Engineer: The target is a YqcC-like domain-containing protein from Gammaproteobacteria, possibly just one domain of it.

Target sequence: MAKYQQTQALLDAIEAQLQQLELWQSQPPSAAALASEQPFAVDTLHFHQWLQFILLPRMRALIDGRLMLPENIAISPMAAQVYQAHIQQDNGYLILVEHIRQLDVLLSGQDPLQDDDAAEHE

The starting design is a 77-residue minibinder: SEPEEELEEVVVRLVFYLKMKYGVPDVEEIARRFLRYVRENGGITKETVIRVFEAMVEVLKEGGTEEDIEEVLERAR

Folding the sequences together gives this model.
């Protein structure tokens, strides 16, 4: 399915960008940290760790199993706000957010970073 | 400043969870108000931030609105 191939390419791009930012780590968090029941594991994982150890493996497992991909996804507004200050110091964070935005658009059909001014057309 | 920056990341992620899980539309305003609450309560713990968030979730489960969620923050002051 072309959607699986496009999704896989975006996951690979996210991984590569995390590596460029030196956020990709070889040692996983503890099993307890990965088992967090809080949203996005906010109590135990930084956002880049949630991307590396929760989001990417889950998405890849869905692709490998030919299962339905999430259609109600909007991670990029959160990513943009999390990295707002970092983007000013390193454009690589903007590239990361852009890859996540493309994933949102591919899976949901909507650009969650688009301002309301585009919705004023009538 | 590392503990404050870490708490603000937690707030952002929790607020956007409300959009993803419960369909709350104006999460950016909620995020701004929640971040202001954290900044105005220096020394607040991650546990307290999560407890305030859980109160917002309870309001939503009872059929509450964005305005009711914002009142959770006013009550927490």
């Amino acid at each position: 399915m072309a959607k699986y191939q496009q999704t896989q390419a975006l996951l690979d791009a996210i991984e590569a960008q995390l590596q460029q930012l030196e956020l990709w780590q070889s040692q996983p968090p503890s099993a307890a940290a990965l088992a967090s029941e809080q949203p996005f594991a906010v109590d135990t994982l930084h956002f880049h760790q949630w991307l590396q150890f929760i989001l990417l493996p889950r998405m890849r497992a869905l692709i490998d199993g030919r299962l339905m991909l999430p259609e109600n996804i909007a991670i990029s507004p959160m990513a943009a706000q999390v990295y707002q200050a970092h983007i000013q110091q390193d454009n690589g964070y903007l590239i990361l957010v852009e890859h996540i935005r493309q994933l949102d658009v591919l899976l949901s059909g909507q650009d969650p970073l688009q301002d309301d001014d585009a919705a004023e057309h009538e | 400043s590392e503990p404050e920056e870490e708490l603000e990341e937690v707030v952002v992620r929790l607020v956007f969870y409300l959009k993803m899980k419960y369909g709350v539309p104006d999460v950016e305003e909620i995020a701004r108000r929640f971040l202001r609450y954290v900044r105005e309560n220096g020394g607040i713990t991650k546990e307290t931030v999560i407890r305030v968030f859980e109160a917002m979730v309870e309001v939503l489960k009872e059929g509450g609105t964005e305005e009711d969620i914002e009142e959770v923050l006013e009550r927490a002051r």

Where does it sit?

Analyst: Against the target's loop residues Q38 to H46 and helical residues including F47, M78, Q81 and V82. The binder's first helix makes most of the contacts, helped by its third. All structures and outcomes here are model predictions, so experiments might show something different.

Engineer: Mutations are in the binder, and each mutant is compared with the parent sequence, the best so far. What do E6S, R13M and F53Y do together?

Analyst: They are predicted to impair binding severely, leaving no reliable pose. In the parent, E6 touches target H46 and F53 touches target P39. R13 lies among target F40, V42, F47 and M78 and hydrogen-bonds to the backbone of F40 and L45. With all three changed, none can be singled out.

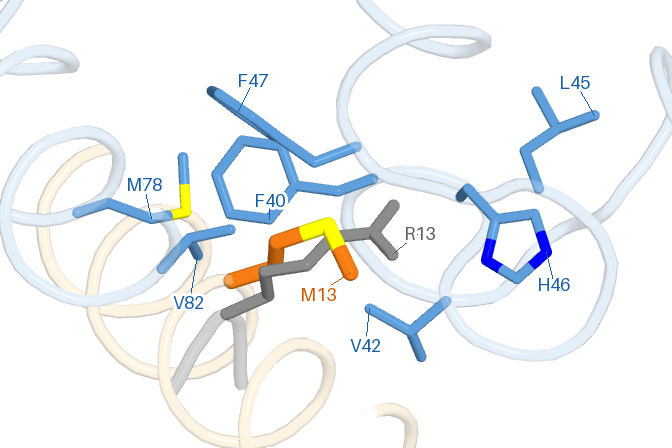
R13M overlaid on the parent's pose near target F40, V42, F47 and M78, with the old side chain gray, the new one orange and target residues blue. Only one of the repeated predictions is pictured each time, with dashes for its possible hydrogen bonds; some don't hold up in repeat predictions, and the text doesn't count them.

Engineer: What about Y17N?

Analyst: A large predicted loss, with no dependable placement. Y17, in the first helix, rests against target P39 and F40. Small, polar asparagine probably cannot cover those rings as tyrosine does.

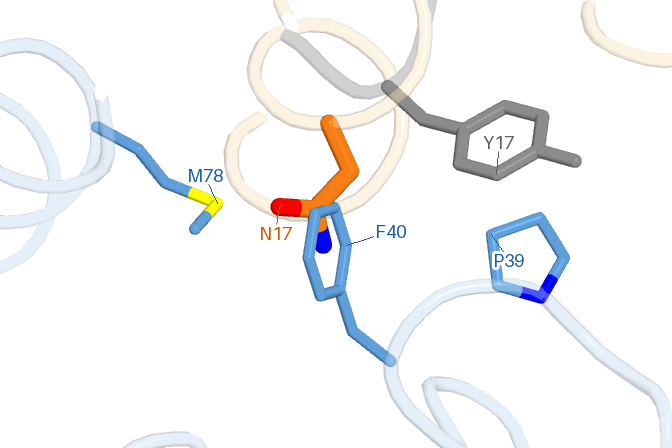
Y17N overlaid on the parent's pose, with target P39, F40 and M78.

Engineer: And E6A, E9Y and R13K?

Analyst: That mutant comes out far behind in the prediction. The parent's E9 hydrogen-bonds to the backbone of target F47 and touches V82. Lysine keeps R13's charge but has fewer hydrogen-bond donors, and alanine offers target H46 less surface. No clear pose emerges to separate these effects.

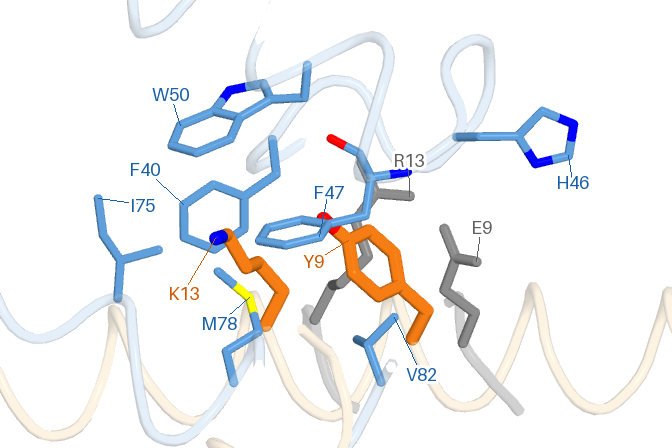
R13K and E9Y overlaid on the parent's pose, near target F40, H46, F47, M78 and V82.

Engineer: How does E5K with E6D and Y17K fare?

Analyst: The modelled interaction gets much weaker, and the binder's position becomes uncertain. E5 only grazes target H86 in the parent, and E6D shortens the side chain beside target H46. Losing Y17's ring is a plausible cause, given Y17N, though it isn't isolated here.

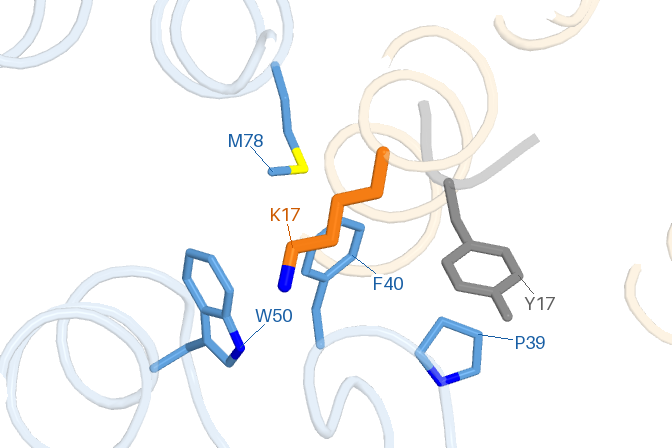
Y17K overlaid on the parent's pose, with target P39, F40, W50 and M78.

Engineer: What happens with F53I?

Analyst: It is predicted to weaken binding greatly, with no trustworthy pose. F53 reaches from the third helix to target P39. Isoleucine is also hydrophobic, so shape seems to matter, whether for meeting the proline or supporting the binder's fold.

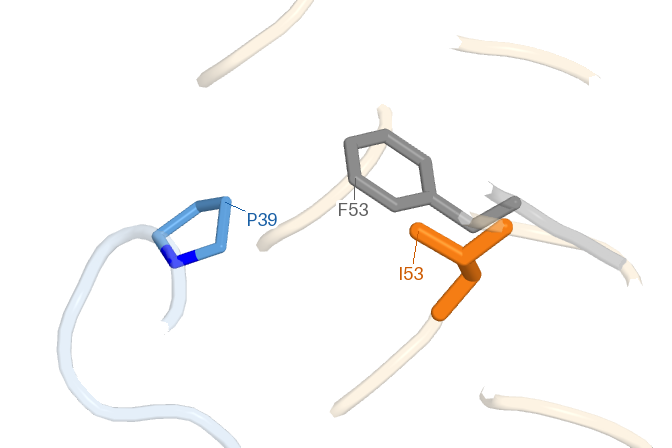
F53I overlaid on the parent's pose, beside target P39.

Engineer: And R13G?

Analyst: The predicted loss is large, and the complex has no settled arrangement. Glycine removes the whole side chain, with its hydrogen bonds and hydrophobic contacts. That probably leaves a gap mid-interface, and glycine also tends to destabilize helices.

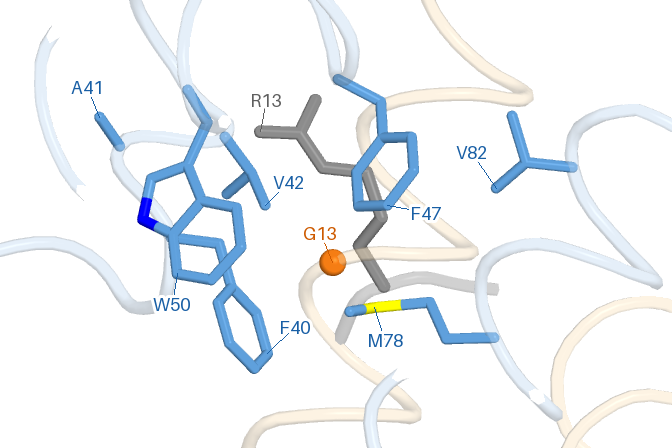
R13G overlaid on the parent's pose, near target F40, V42, F47 and M78.

Engineer: What do E5D, E9Q and E54D give?

Analyst: They come out well behind in the prediction, without a credible pose. In the parent, E5 and E54 only brush target H86 and Q38, respectively. E9Q is my suspect, since a neutral amide may accept the hydrogen bond from target F47's backbone less well than a carboxylate, but that is an inference.

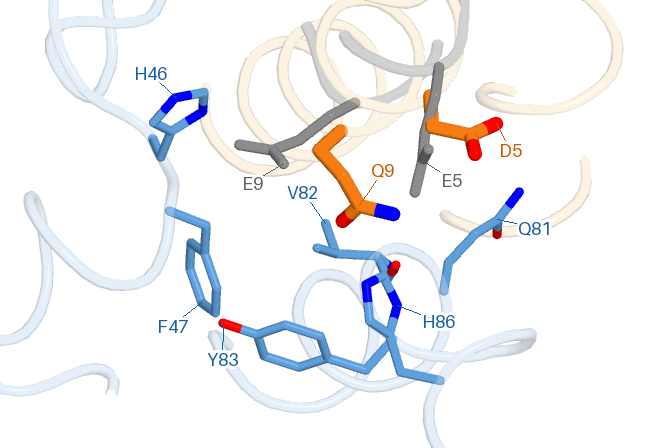
E9Q and E5D overlaid on the parent's pose, near target H46, F47, V82 and H86.

Engineer: How about V12F?

Analyst: It is predicted to impair binding. Like the valine, F12 touches target Q81 and V82 from the first helix, but neighbouring R13 loses its side-chain packing against target F40. The bulky ring may nudge the helix out of its close fit.

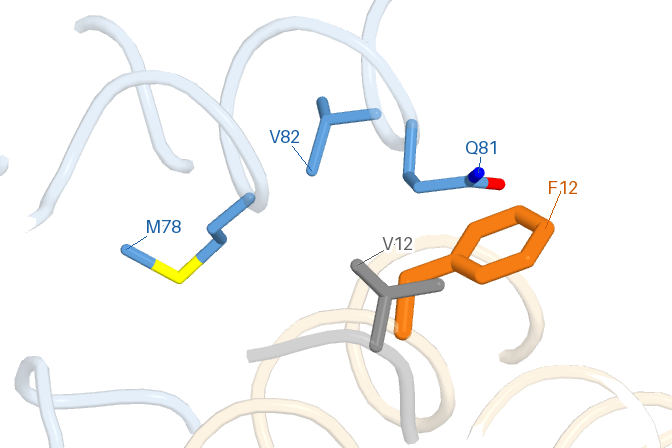
V12F with target M78, Q81 and V82.

Engineer: And V10H, V12I and L14P together?

Analyst: The modelled interaction gets far weaker, with no reliable placement. In the parent, V10 and L14 both meet target V42, L14 also meets P39, and V12 faces Q81 and V82. Proline likely disrupts the first helix, and histidine puts a polar group at a hydrophobic contact, but the blame can't be divided.

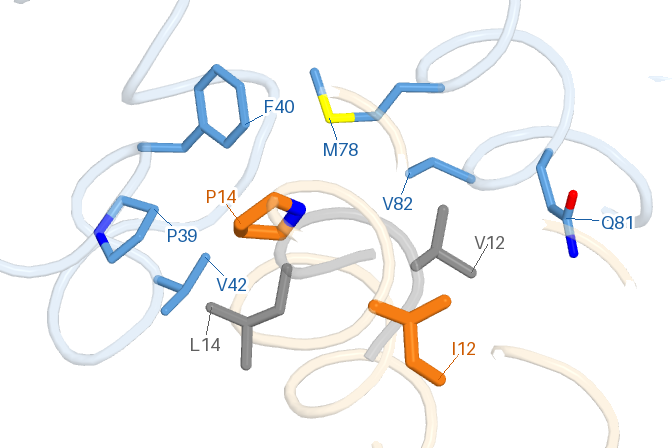
V12I and L14P overlaid on the parent's pose, near target P39, V42, Q81 and V82.

Engineer: What about V12N, F16L and Y17R?

Analyst: A large predicted loss, with the pose unresolved. The mutant puts a polar group by target V82, removes F16's ring from target P77 and M78, and replaces Y17's ring with a charged chain. Any of these could contribute.

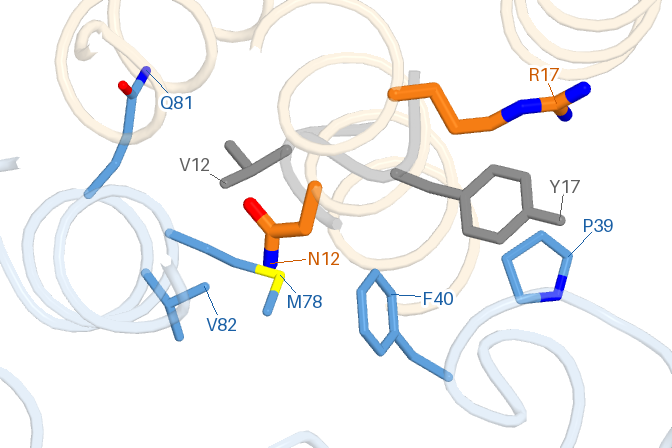
Y17R and V12N overlaid on the parent's pose, with target P39, F40, M78, Q81 and V82.

Engineer: What does V12I do alone?

Analyst: It is predicted to strengthen binding. I12 keeps target Q81 and V82 and also reaches M78, while binder E9 gains packing against target F47. One extra carbon seems to fill the space without phenylalanine's bulk. This mutant becomes the parent sequence.

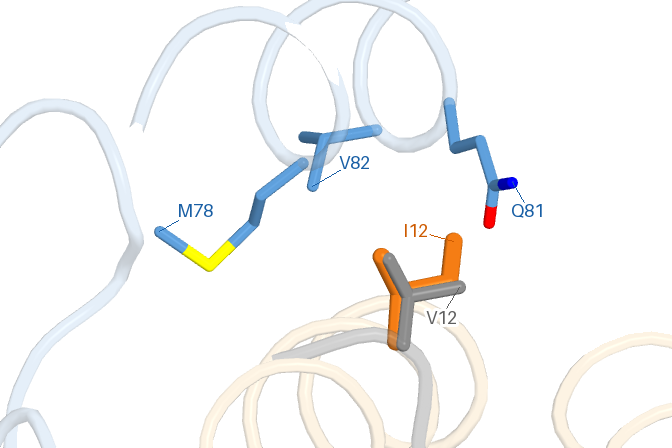
V12I with target M78, Q81 and V82.

Engineer: And R13M on that parent?

Analyst: It comes out ahead in the prediction and is carried forward. M13 gives up arginine's backbone hydrogen bonds but still nestles among target F40, V42, F47 and M78. That hydrophobic patch probably prefers a long side chain with no charge to bury. The earlier loss involving R13M may therefore reflect E6S, F53Y or the absence of I12.

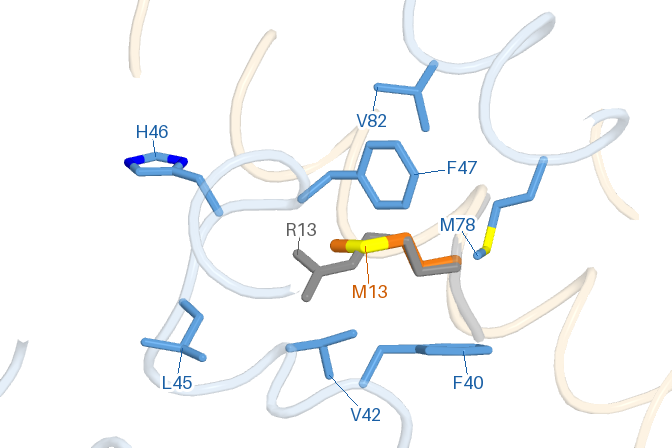
R13M near target F40, V42, L45, F47 and M78.

Engineer: What about E28D?

Analyst: Predicted binding is about unchanged, so the parent sequence stays. E28, in the second helix, has no persistent target contact, while D28 hydrogen-bonds to target Q81. An exposed bond like this may gain little over bonding to water.

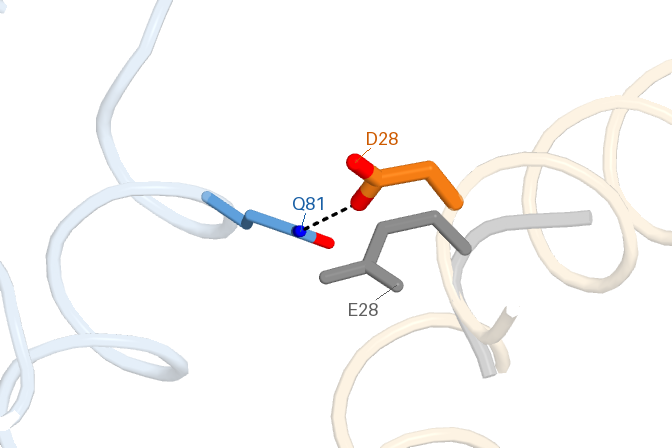
E28D beside target Q81.

Engineer: How do E5P, Y17W and M20K fare?

Analyst: They are predicted to weaken binding sharply, leaving no convincing pose. E5 has no consistent target contact in this parent, but proline could disturb its helix. Y17 and M20 both touch target F40, where a larger ring or a new charge might fit poorly. Their separate effects are unknown.

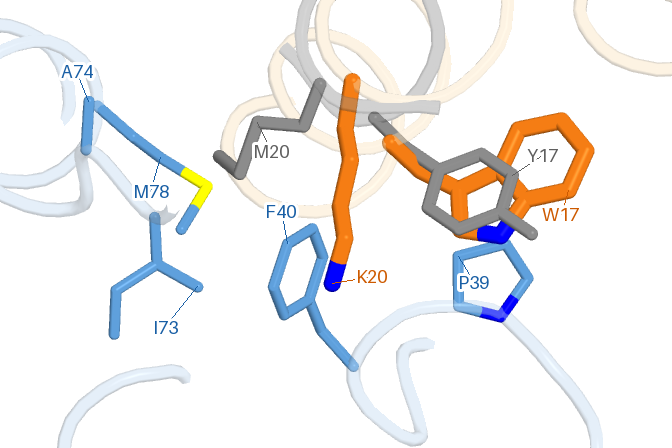
M20K and Y17W overlaid on the parent's pose, near target P39, F40, A74 and M78.

Engineer: And F16L by itself?

Analyst: The modelled interaction gets much weaker, and no pose stands out. F16 spans target P77, M78 and Q81 in the parent. Leucine keeps the hydrophobic character but probably lacks the reach and flat face to cover that surface.

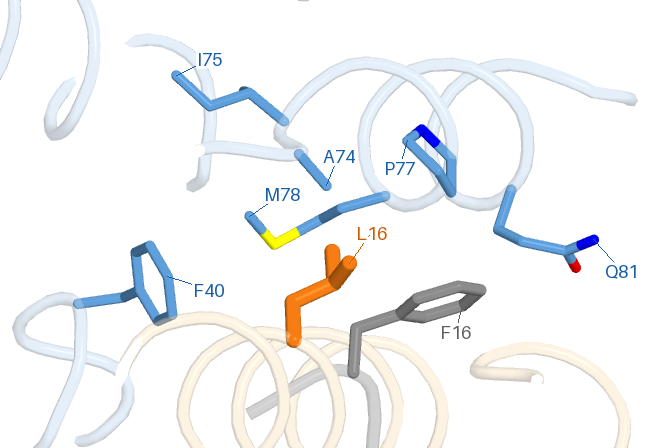
F16L overlaid on the parent's pose, near target F40, P77, M78 and Q81.

Engineer: What do E28D, A31R and L73I do together?

Analyst: They give a predicted gain and are all kept. In the second helix, A31 only skims target Q81, whereas R31 lies against it and hydrogen-bonds to it. Binder K46 also gains a hydrogen bond to the backbone of target V42. Positions 28 and 73, the latter in the fourth helix, have no lasting target contact before or after. A31R is the likeliest contributor, though no mutant isolates it.

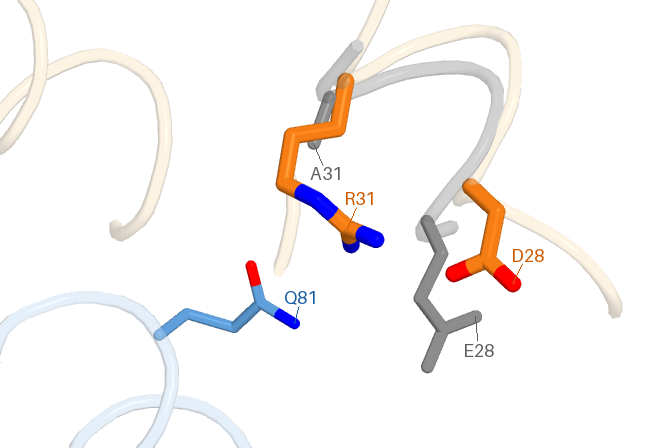
A31R and E28D with target Q81.

Engineer: Which design is best overall?

Analyst: That last mutant, carrying V12I, R13M, E28D, A31R and L73I. It comes out far ahead of the start in the prediction, with a confidently modelled interface.

Final sequence: SEPEEELEEVVIMLVFYLKMKYGVPDVDEIRRRFLRYVRENGGITKETVIRVFEAMVEVLKEGGTEEDIEEVIERAR

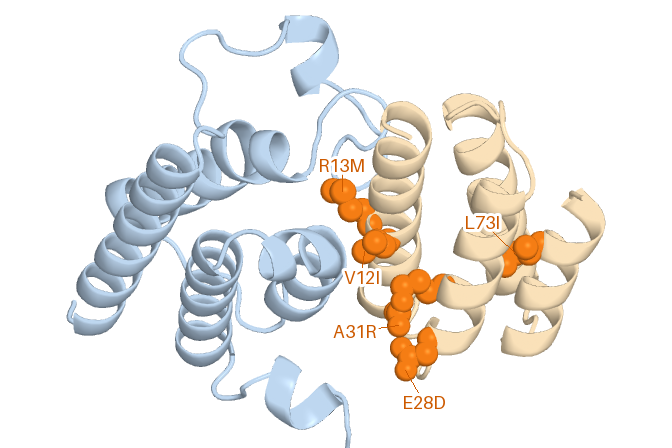
The final complex, with the target pale blue, the binder pale orange and side chains that differ from the start as orange spheres.

Engineer: So what does this target want from a binder?

Analyst: The predictions favor a helix with a closely fitted hydrophobic face. Binder position 13 suits a long, uncharged side chain, methionine, among target F40, V42, F47 and M78. Position 12 suits mid-sized isoleucine against target Q81 and V82. Aromatic rings are favored at F16, by target M78, at Y17, by target P39 and F40, and at F53, by target P39. Binder V10, L14 and M20 complete the cover of the target's loop, though none is changed alone.

Around that core, the best design has hydrogen bonds from E9 and K46 to the target's backbone, E5 to target H86 and R31 to target Q81, but their individual worth is uncertain. The predictions argue against replacing those aromatic rings with smaller side chains, emptying position 13 or putting a bulky ring at 12, and probably against proline in the first helix. An added hydrogen bond alone need not improve predicted binding.